Researcher: The target is a peptidylprolyl isomerase from Emiliania huxleyi: GATADTGSRVSVHYQGRLADGTVFDSSRREDGSVSPFSYTVGAGQGIRGWEQGIAGMQVGEVRRLTIPPALGYGEKGAGNVPPNATLIYDVELVRI

The starting antibody Fv, with each chain numbered sequentially, is: VH: QVQLVQSGAEVKKPGASVKVSCRASGYTFLDHAISWVRQAPGQGLEWMGWINPDTGGTDYSQKLQGRVTMTTDTSTNTVYMELRTLQSDDTAVYYCARLSDGFPFYPEEEAKDVWGQGTTVTVSS VL: DVVMTQSPLSLPVTLGQPASISCRSSQSVDDDDGNRWLNWFQQGPGQSPRRLIYKASNRDSGVPDRFSGSGSGTDFTLKISRVEAEDVGVYYCMQTLHKPYTFGGGTKVEIK

The predicted pose of the binder on its target:
């Protein structure tokens, strides 16, 4: 099927977890609603580990990304992500 | 603190090339793509394309395909935009920009757009 | 290319009064998920552009709440609820669904 290449507009479902299993972000809302997230691949909108990790995904594929802090939020962290965190994302490419 | 600083004005003859630099500071250079937008005198804005400095990936406006090349130098946190085969209608102010869509992966302060000061390129015979 | 048509081209406003700028696209800029790929920018006199609104209605960080965006499909509006002196300049809409991405021709806002 079609693949997620530089410049593609894609829609994904995802869940991001810390190494201890704590969910810090998800395309599923607290109210139970679910909405895929849309963005342009390679446009510098996501963290480096994500951009590198989703390259070449095909529609319908589910991929687990294990992102070291250097490719994530680094020593500073961000929001619900503490400093020096390893990130685990499960990503489903819904459509291109 | 976050800045994009561009190279100075250029005057070129038709048929020449121009290479405009855009040096980033105050953020992690590889974390964000850099877009280029130009503005002819008295006219609106025109999207040229973007480059991802981590992957080297580019996406160019079809109008400029074949004439534009964007590159990076990660040792100096600099993006270059080269436009070849210049004509008079390439006379414009060229802007580099870090543009975010408020993507939820970045803290709000890193999601703000940042623009260079612009580089005037004049093409005249 | 998708043509973005703004109106009015020139908008003199009285300080403290509302302003409204229209942007119409030659094709829908809504995607299949309902995202609206329409941005608004402001360019003050002699300055670089600044993004105000992304995805039709989301204010960029640091943009005052007097700015709001609305619309869908081919018809979009930027409103300024109470114009202030720093709001002078040219406003551009931009679509980012169809390549090449295109801007409107601009709307010049000035205090009368």
């Amino acid at each position: 099927g079609a693949t997620a290449d530089t410049g593609s507009r894609v829609s994904v479902h995802y869940q991001g977890r810390l190494a201890d299993g704590t969910v810090f972000d998800s395309s599923r809302r607290e109210d139970g609603s679910v909405s895929p997230f849309s963005y342009t691949v390679g446009a510098g909108q996501g963290i480096r580990g994500w951009e590198q990790g989703i390259a070449g995904m095909q529609v319908g594929e589910v991929r687990r990304l294990t992102i070291p802090p250097a490719l994530g939020y680094g020593e500073k962290g961000a929001g619900n992500v503490p400093p020096n965190a390893t990130l685990i994302y499960d990503v489903e490419l819904v459509r291109i | 603190q976050v800045q994009l600083v561009q190279s100075g004005a250029e005057v070129k003859k038709p048929g020449a090339s121009v290479k405009v630099s855009c040096r980033a500071s105050g953020y992690t250079f590889l974390d964000h793509a850099i877009s280029w937008v130009r503005q002819a005198p008295g006219q609106g804005l025109e999207w040229m394309g973007w480059i991802n400095p981590d992957t080297g990936g580019t996406d160019y406006s079809q109008k400029l395909q074949g004439r534009v090349t964007m590159t990076t130098d990660t040792s100096t946190n600099t993006v270059y935009m080269e436009l070849r085969t210049l004509q008079s209608d390439d006379t414009a102010v060229y802007y580099c920009a870090r543009l975010s869509d408020g993507f939820p992966f970045y803290p709000e302060e890193e999601a703000k757009d940042v623009w260079g000061q612009g580089t005037t390129v004049t093409v005249s015979s | 290319d998708v043509v973005m048509t703004q109106s009015p081209l020139s908008l003199p406003v009285t300080l403290g009064q509302p302003a409204s700028i229209s942007c119409r696209s030659s094709q829908s800029v809504d995607d299949d998920d309902g995202n609206r790929w329409l941005n608004w920018f402001q360019q003050g006199p002699g300055q670089s552009p600044r993004r105000l609104i992304y995805k039709a209605s989301n204010r960029d960080s640091g943009v005052p709440d007097r700015f709001s965006g609305s619309g869908s499909g081919t018809d979009f509006t930027l409103k300024i609820s109470r114009v202030e002196a720093e709001d002078v300049g040219v406003y551009y809409c931009m679509q980012t669904l169809h390549k090449p991405y295109t801007f409107g021709g601009g709307t010049k806002v000035e205090i009368k």

Modeller: Every structure and every effect on binding described here comes from computation, not from measurement.

Researcher: Does heavy-chain p.Gly102Pro compromise binding relative to the starting design?

Modeller: No, it's a predicted improvement, and this variant becomes the incumbent. Neither residue at this CDR-H3 position keeps a steady contact with the target. Nearby, heavy-chain Ser100 gains a hydrogen bond to the backbone of target Gly44, while heavy-chain Leu99 and Tyr106 lose their contacts with target Gln45. Proline restricts a backbone that glycine leaves flexible, so it may hold the loop in a useful shape.

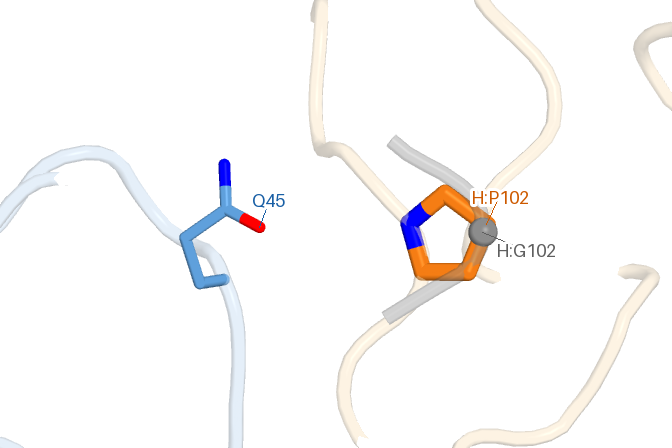
Heavy-chain p.Gly102Pro is shown with target Gln45, with the old residue in gray, the new in orange and the target's in blue. Each close-up shows one of several predicted models, with close polar atoms joined by dashes; only those that persist from model to model count as bonds in the text.

Researcher: If light-chain p.Asp32Leu were made, would you call the result a stronger or weaker binder?

Modeller: Weaker, by prediction, so the aspartate stays. Both side chains rest against target Arg95 from CDR-L1, but leucine offers no negative charge to complement the arginine, which probably matters. Heavy-chain Asp101 also loses its packing against target Gln45.

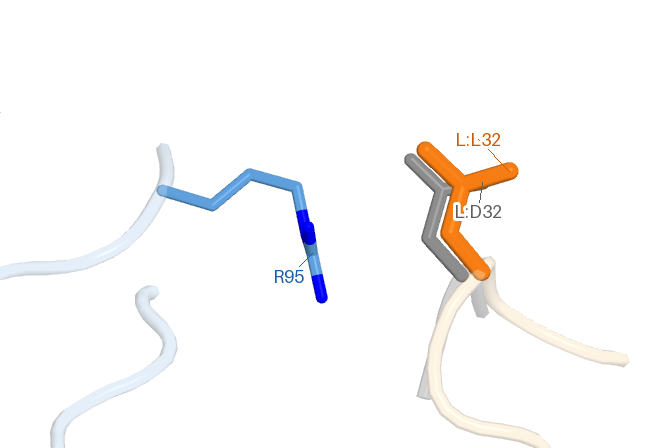
Light-chain p.Asp32Leu is shown beside target Arg95.

Researcher: What is the expected outcome of light-chain p.Tyr101Gly relative to the incumbent?

Modeller: Binding is likely much impaired, and the swap is dropped. This CDR-L3 tyrosine only grazes target Gly7 and Thr40, and glycine makes no lasting contact. Heavy-chain Phe105 also stops packing against target Tyr73. Such light contacts hardly explain so large a loss; the ring may instead support the antibody's own loops.

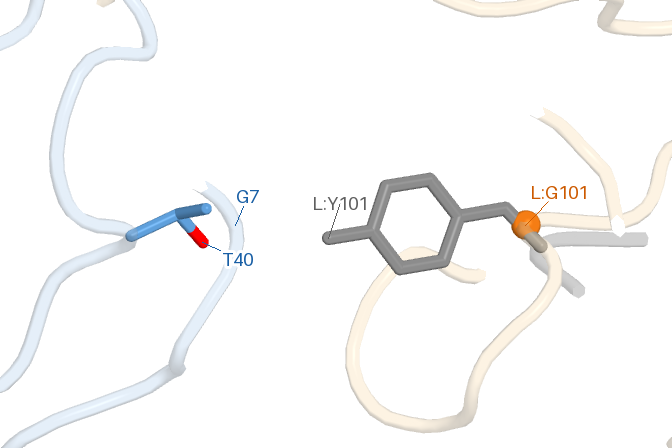
Light-chain p.Tyr101Gly is shown with target Gly7 and Thr40.

Researcher: Suppose I claim that the light-chain p.Asp33Gln variant binds better than the incumbent. Do you agree?

Modeller: I disagree; it is predicted to bind worse and isn't kept. In CDR-L1, the aspartate hydrogen-bonds to target Ser11 and Ser38, lies against Pro36 and forms a salt bridge with Arg95. Glutamine merely leans on Ser11 and Arg95. Light-chain Asp32 picks up a salt bridge to that arginine, but apparently can't replace a short, charged side chain that also reaches the serines.

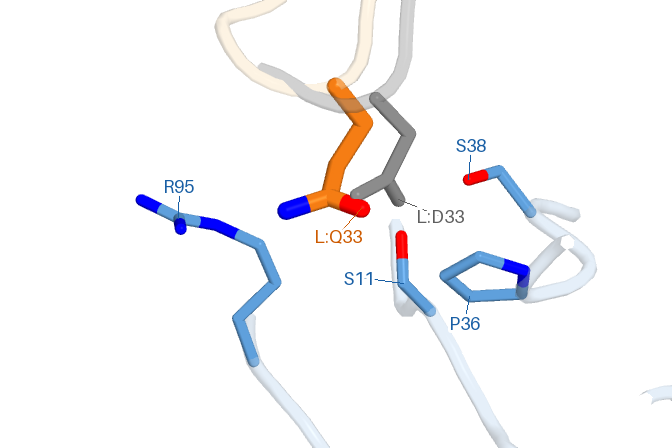
Light-chain p.Asp33Gln is shown among target Ser11, Pro36, Ser38 and Arg95.

Researcher: Is binding worse or better with heavy-chain p.Gly57Lys?

Modeller: Far worse in the prediction, so the incumbent stands. This CDR-H2 glycine just brushes target Thr6. The lysine variant can't be placed on the target with confidence, so its contacts are unknown. The loop may need glycine's small size or unusual backbone angles.

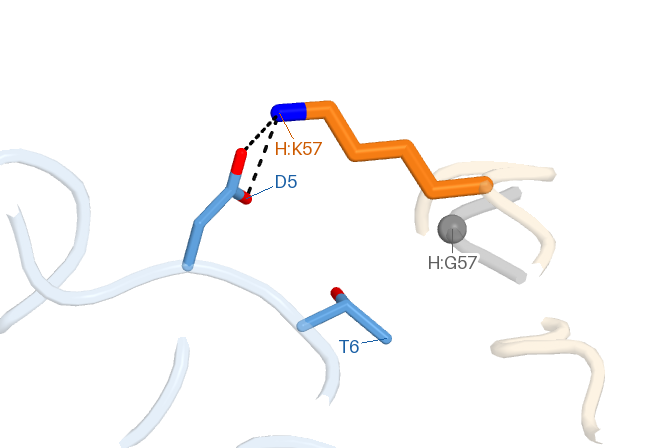
Heavy-chain p.Gly57Lys is shown with target Asp5 and Thr6.

Researcher: Does heavy-chain p.Leu30Ser compromise binding relative to the incumbent?

Modeller: Yes, it is expected to, and leucine stays. From CDR-H1, leucine lies against target Arg48, which serine scarcely reaches. Heavy-chain Asp59 also loses contact with target Gly7. Arginine has a hydrocarbon stretch before its charged tip, and a larger nonpolar neighbour probably covers it better.

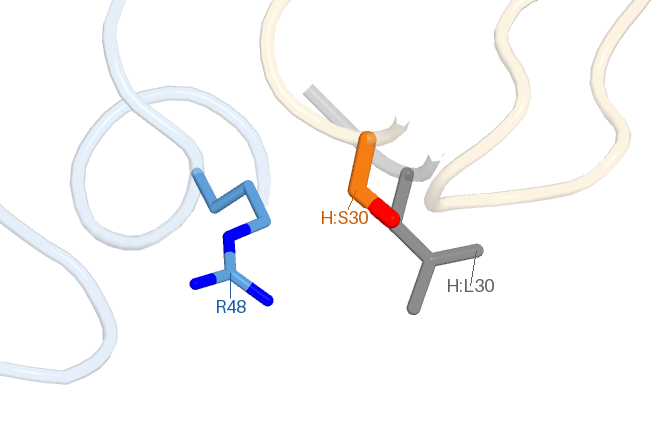
Heavy-chain p.Leu30Ser is shown beside target Arg48.

Researcher: Would heavy-chain p.Phe103Gly make a stronger or weaker binder?

Modeller: Stronger, as modelled, and it joins Pro102 in the incumbent. The CDR-H3 phenylalanine touches target Phe37, Gln45, Gly46 and Trp50, and glycine keeps none of that. However, heavy-chain Phe105 now meets target Phe37, and heavy-chain Tyr106 regains target Gln45. Other contacts go, including the hydrogen bond from heavy-chain Ser100 and the packing of Phe105 against target Tyr73. The contacts alone don't explain the gain, but removing the ring may let its aromatic neighbours settle better.

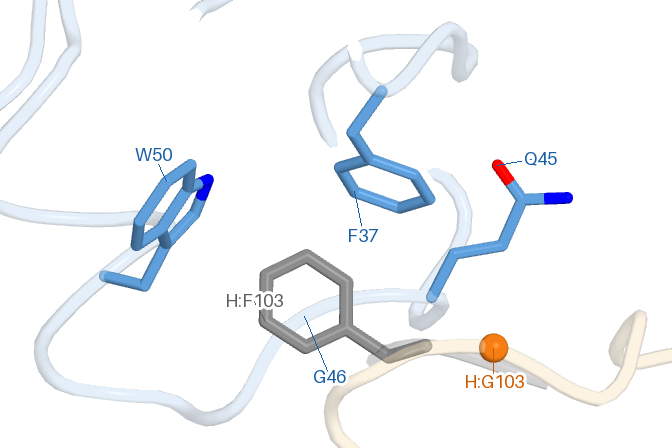
Heavy-chain p.Phe103Gly is shown with target Phe37, Gln45, Gly46 and Trp50.

Researcher: What should I expect from light-chain p.Asn35Leu?

Modeller: Binding is likely to be severely impaired, so the swap is set aside. This CDR-L1 asparagine hydrogen-bonds to target Ser38, whereas the leucine variant has no reliable bound arrangement. Leucine is similar in size but its side chain can't hydrogen-bond, which suggests that the polar amide is what counts.

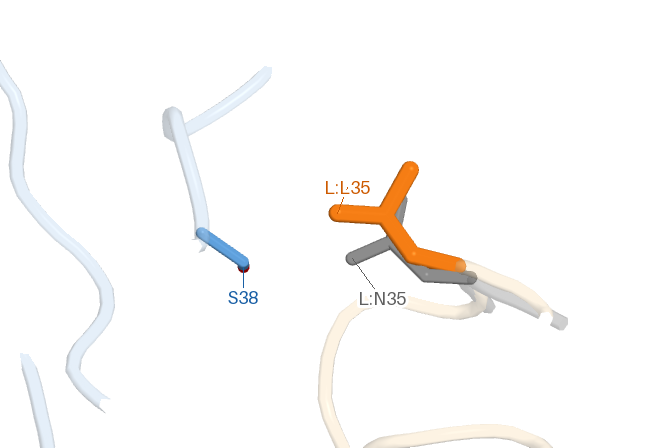
Light-chain p.Asn35Leu is shown with target Ser38, with the variant laid onto the earlier design's pose.

Researcher: Agree or disagree: the heavy-chain p.Thr58Ser variant is a better binder than the incumbent.

Modeller: Disagree; it is computed to be about equal, and threonine is retained. Either residue only skims target Thr6 from CDR-H2. The swap keeps the hydroxyl and removes a methyl group that seems to contribute little.

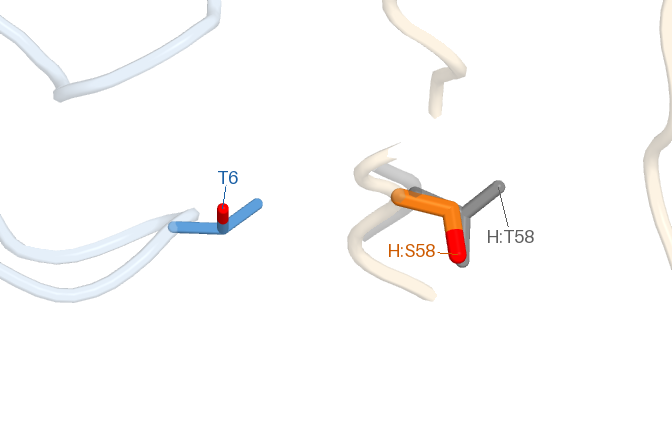
Heavy-chain p.Thr58Ser is shown beside target Thr6.

Researcher: With light-chain p.Asp32Arg, is binding worse or better?

Modeller: Much worse, according to the prediction, so nothing changes. Where aspartate rests against target Arg95, the new arginine brings a positive charge close to another positive charge. Heavy-chain Pro104 also loses contact with target Tyr14. Repulsion would explain why reversing the charge appears costlier than removing it with leucine.

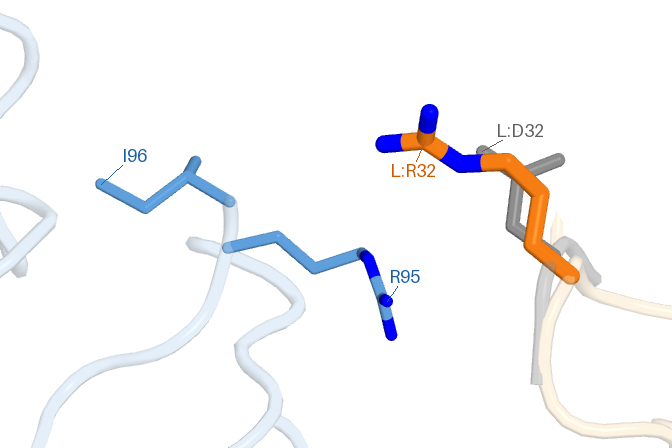
Light-chain p.Asp32Arg is shown with target Arg95 and Ile96.

Researcher: Does light-chain p.Asp33Tyr compromise binding?

Modeller: Yes, predicted binding falls sharply, and the aspartate remains. Its hydrogen bonds to target Ser11 and Ser38 and its salt bridge with Arg95 suit a compact carboxylate. The tyrosine variant has no trustworthy placement to inspect, but a bulky, neutral ring plausibly fits this polar site poorly. Glutamine, also longer and uncharged, points the same way.

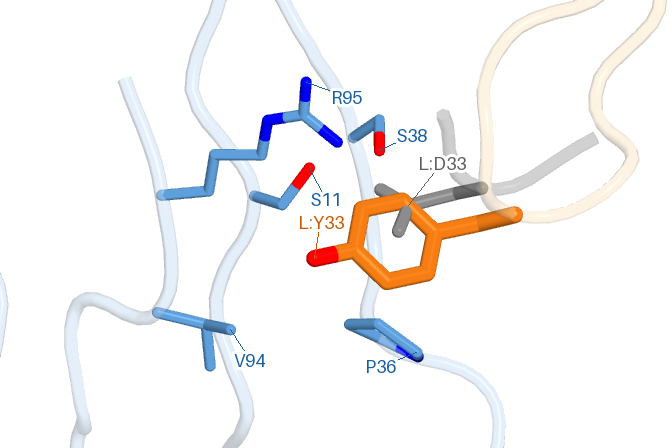
Light-chain p.Asp33Tyr is shown among target Ser11, Pro36, Ser38, Val94 and Arg95.

Researcher: If heavy-chain p.Ala111Thr were made, would the binder be stronger or weaker?

Modeller: It is predicted to be stronger, and the swap is carried forward with Pro102 and Gly103. Neither alanine nor threonine steadily touches the target from this part of CDR-H3, but heavy-chain Asp101 gains a hydrogen bond from its backbone to target Gln45. The effect is presumably indirect, with the branched, polar threonine adjusting how the loop sits.

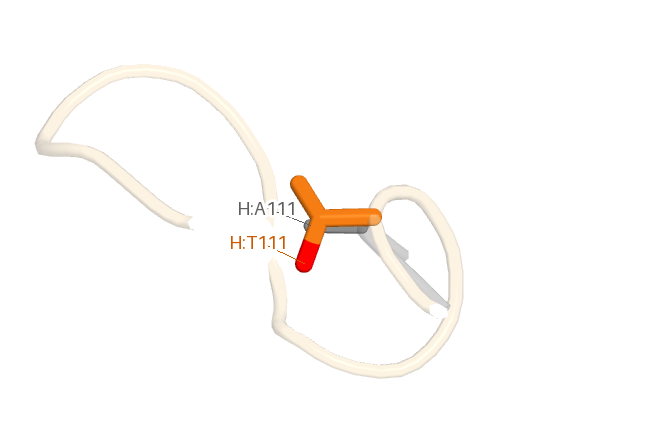
Heavy-chain p.Ala111Thr is shown with no target residue close enough to draw.

Researcher: How is light-chain p.Leu97Tyr expected to compare with the incumbent?

Modeller: Binding is likely comparable, so leucine stays. Both residues make only glancing contact with target Arg9 from CDR-L3. An aromatic ring can stack against arginine, but this one seems too peripheral to benefit.

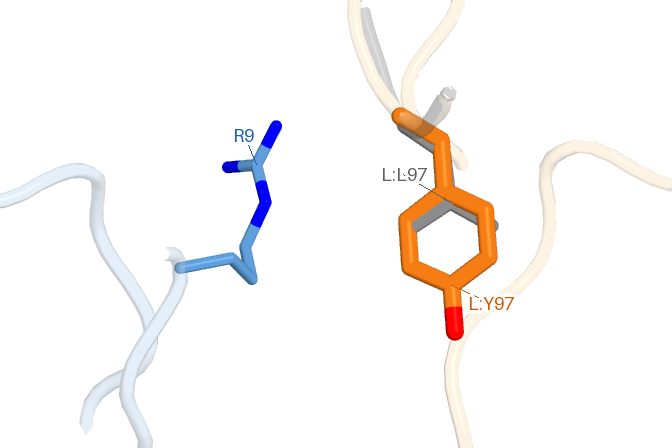
Light-chain p.Leu97Tyr is shown beside target Arg9.

Researcher: Take the claim that light-chain p.Asp32Asn gives a better binder. Do you agree?

Modeller: I disagree; modelled binding is worse, and the swap isn't adopted. Asparagine lies against target Arg95 just as aspartate does, with nearly the same shape but no charge. Together with the leucine and arginine variants, this suggests that electrostatic attraction matters here even without a steady salt bridge.

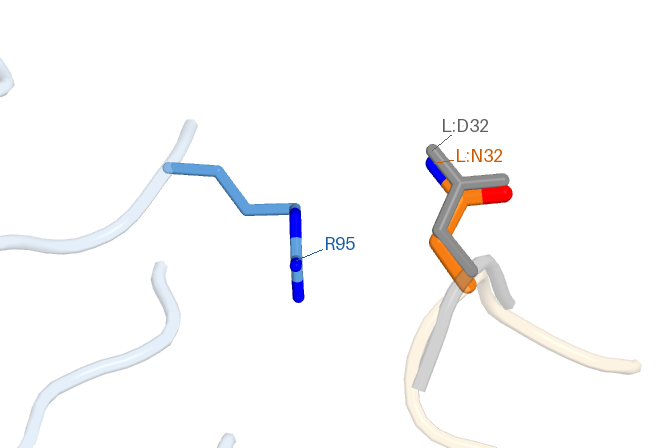
Light-chain p.Asp32Asn is shown beside target Arg95.

Researcher: Is binding worse or better with heavy-chain p.Pro102Arg?

Modeller: It is predicted to be far worse, so proline is kept. Neither residue has a persistent target contact, yet with arginine, target Gln45 loses both the backbone hydrogen bond from heavy-chain Asp101 and the packing from heavy-chain Tyr106. Since proline fares better than both glycine and arginine, its constraint on the CDR-H3 backbone is the likely benefit.

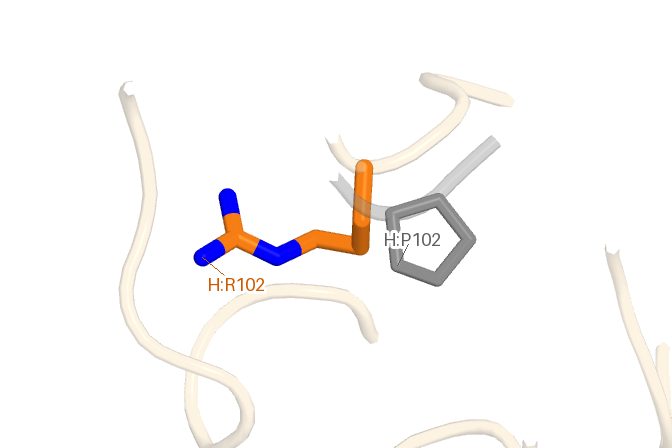
Heavy-chain p.Pro102Arg is shown with no target residue near enough to include.

Researcher: Does heavy-chain p.Phe105Tyr compromise binding relative to the incumbent?

Modeller: Yes, heavily in the prediction, and phenylalanine stays. This CDR-H3 ring nestles among target Phe37, Gly46, Ile47, Trp50 and Tyr89. Tyrosine keeps Gly46, Ile47 and the backbone hydrogen bond to target Tyr73, and now leans on Tyr73 too, but it loses Phe37, Trp50 and Tyr89. Heavy-chain Asp101 also loses its bond to target Gln45, and heavy-chain Tyr106 its contact with Ile47. The added hydroxyl probably finds too little room or no polar partner in this largely hydrophobic pocket, displacing the ring.

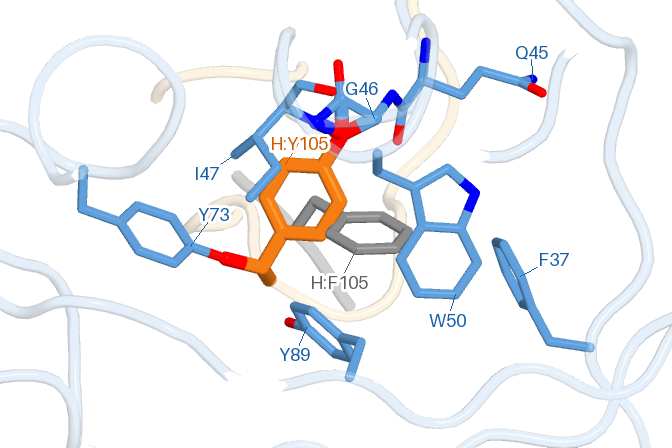
Heavy-chain p.Phe105Tyr is shown among target Phe37, Gln45, Gly46, Ile47, Trp50, Tyr73 and Tyr89.

Researcher: Which design comes out best overall?

Modeller: The one carrying heavy-chain p.Gly102Pro/p.Phe103Gly/p.Ala111Thr. It is predicted to bind far better than the starting design, and its interface is modelled with confidence. Its sequence is: VH: QVQLVQSGAEVKKPGASVKVSCRASGYTFLDHAISWVRQAPGQGLEWMGWINPDTGGTDYSQKLQGRVTMTTDTSTNTVYMELRTLQSDDTAVYYCARLSDPGPFYPEEETKDVWGQGTTVTVSS VL: DVVMTQSPLSLPVTLGQPASISCRSSQSVDDDDGNRWLNWFQQGPGQSPRRLIYKASNRDSGVPDRFSGSGSGTDFTLKISRVEAEDVGVYYCMQTLHKPYTFGGGTKVEIK

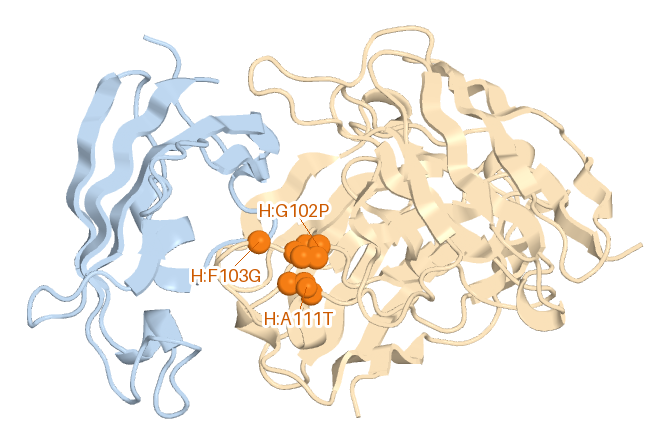
The whole final complex is shown with the target in pale blue, the binder in pale orange and the side chains that differ from the start as orange spheres.

Researcher: What does this target want from a binder?

Modeller: The predictions favor a nonpolar ring at heavy-chain 105, seated among target Phe37, Ile47, Trp50 and Tyr89 and flanked by heavy-chain Pro104 and Tyr106. In the same loop they favor proline at 102, glycine at 103 and threonine at 111. None of those steadily touches the target, so they probably help by positioning the residues that do.

On the light chain, they favor negative charge near target Arg95, from Asp32 and Asp33, and short hydrogen-bonding side chains for the target serines, from Asp33 and Asn35. At target Arg48, they prefer heavy-chain leucine to serine at 30. Heavy-chain Asp54 forms a salt bridge with that arginine, and heavy-chain Trp50 and light-chain Trp37 supply further packing, though no swap tests these.

They argue against adding a hydroxyl to heavy-chain Phe105, neutralizing or reversing the charge facing target Arg95, and putting leucine at light-chain 35. They also favor keeping heavy-chain Gly57 and light-chain Tyr101, because a residue that hardly touches the target isn't necessarily free to change.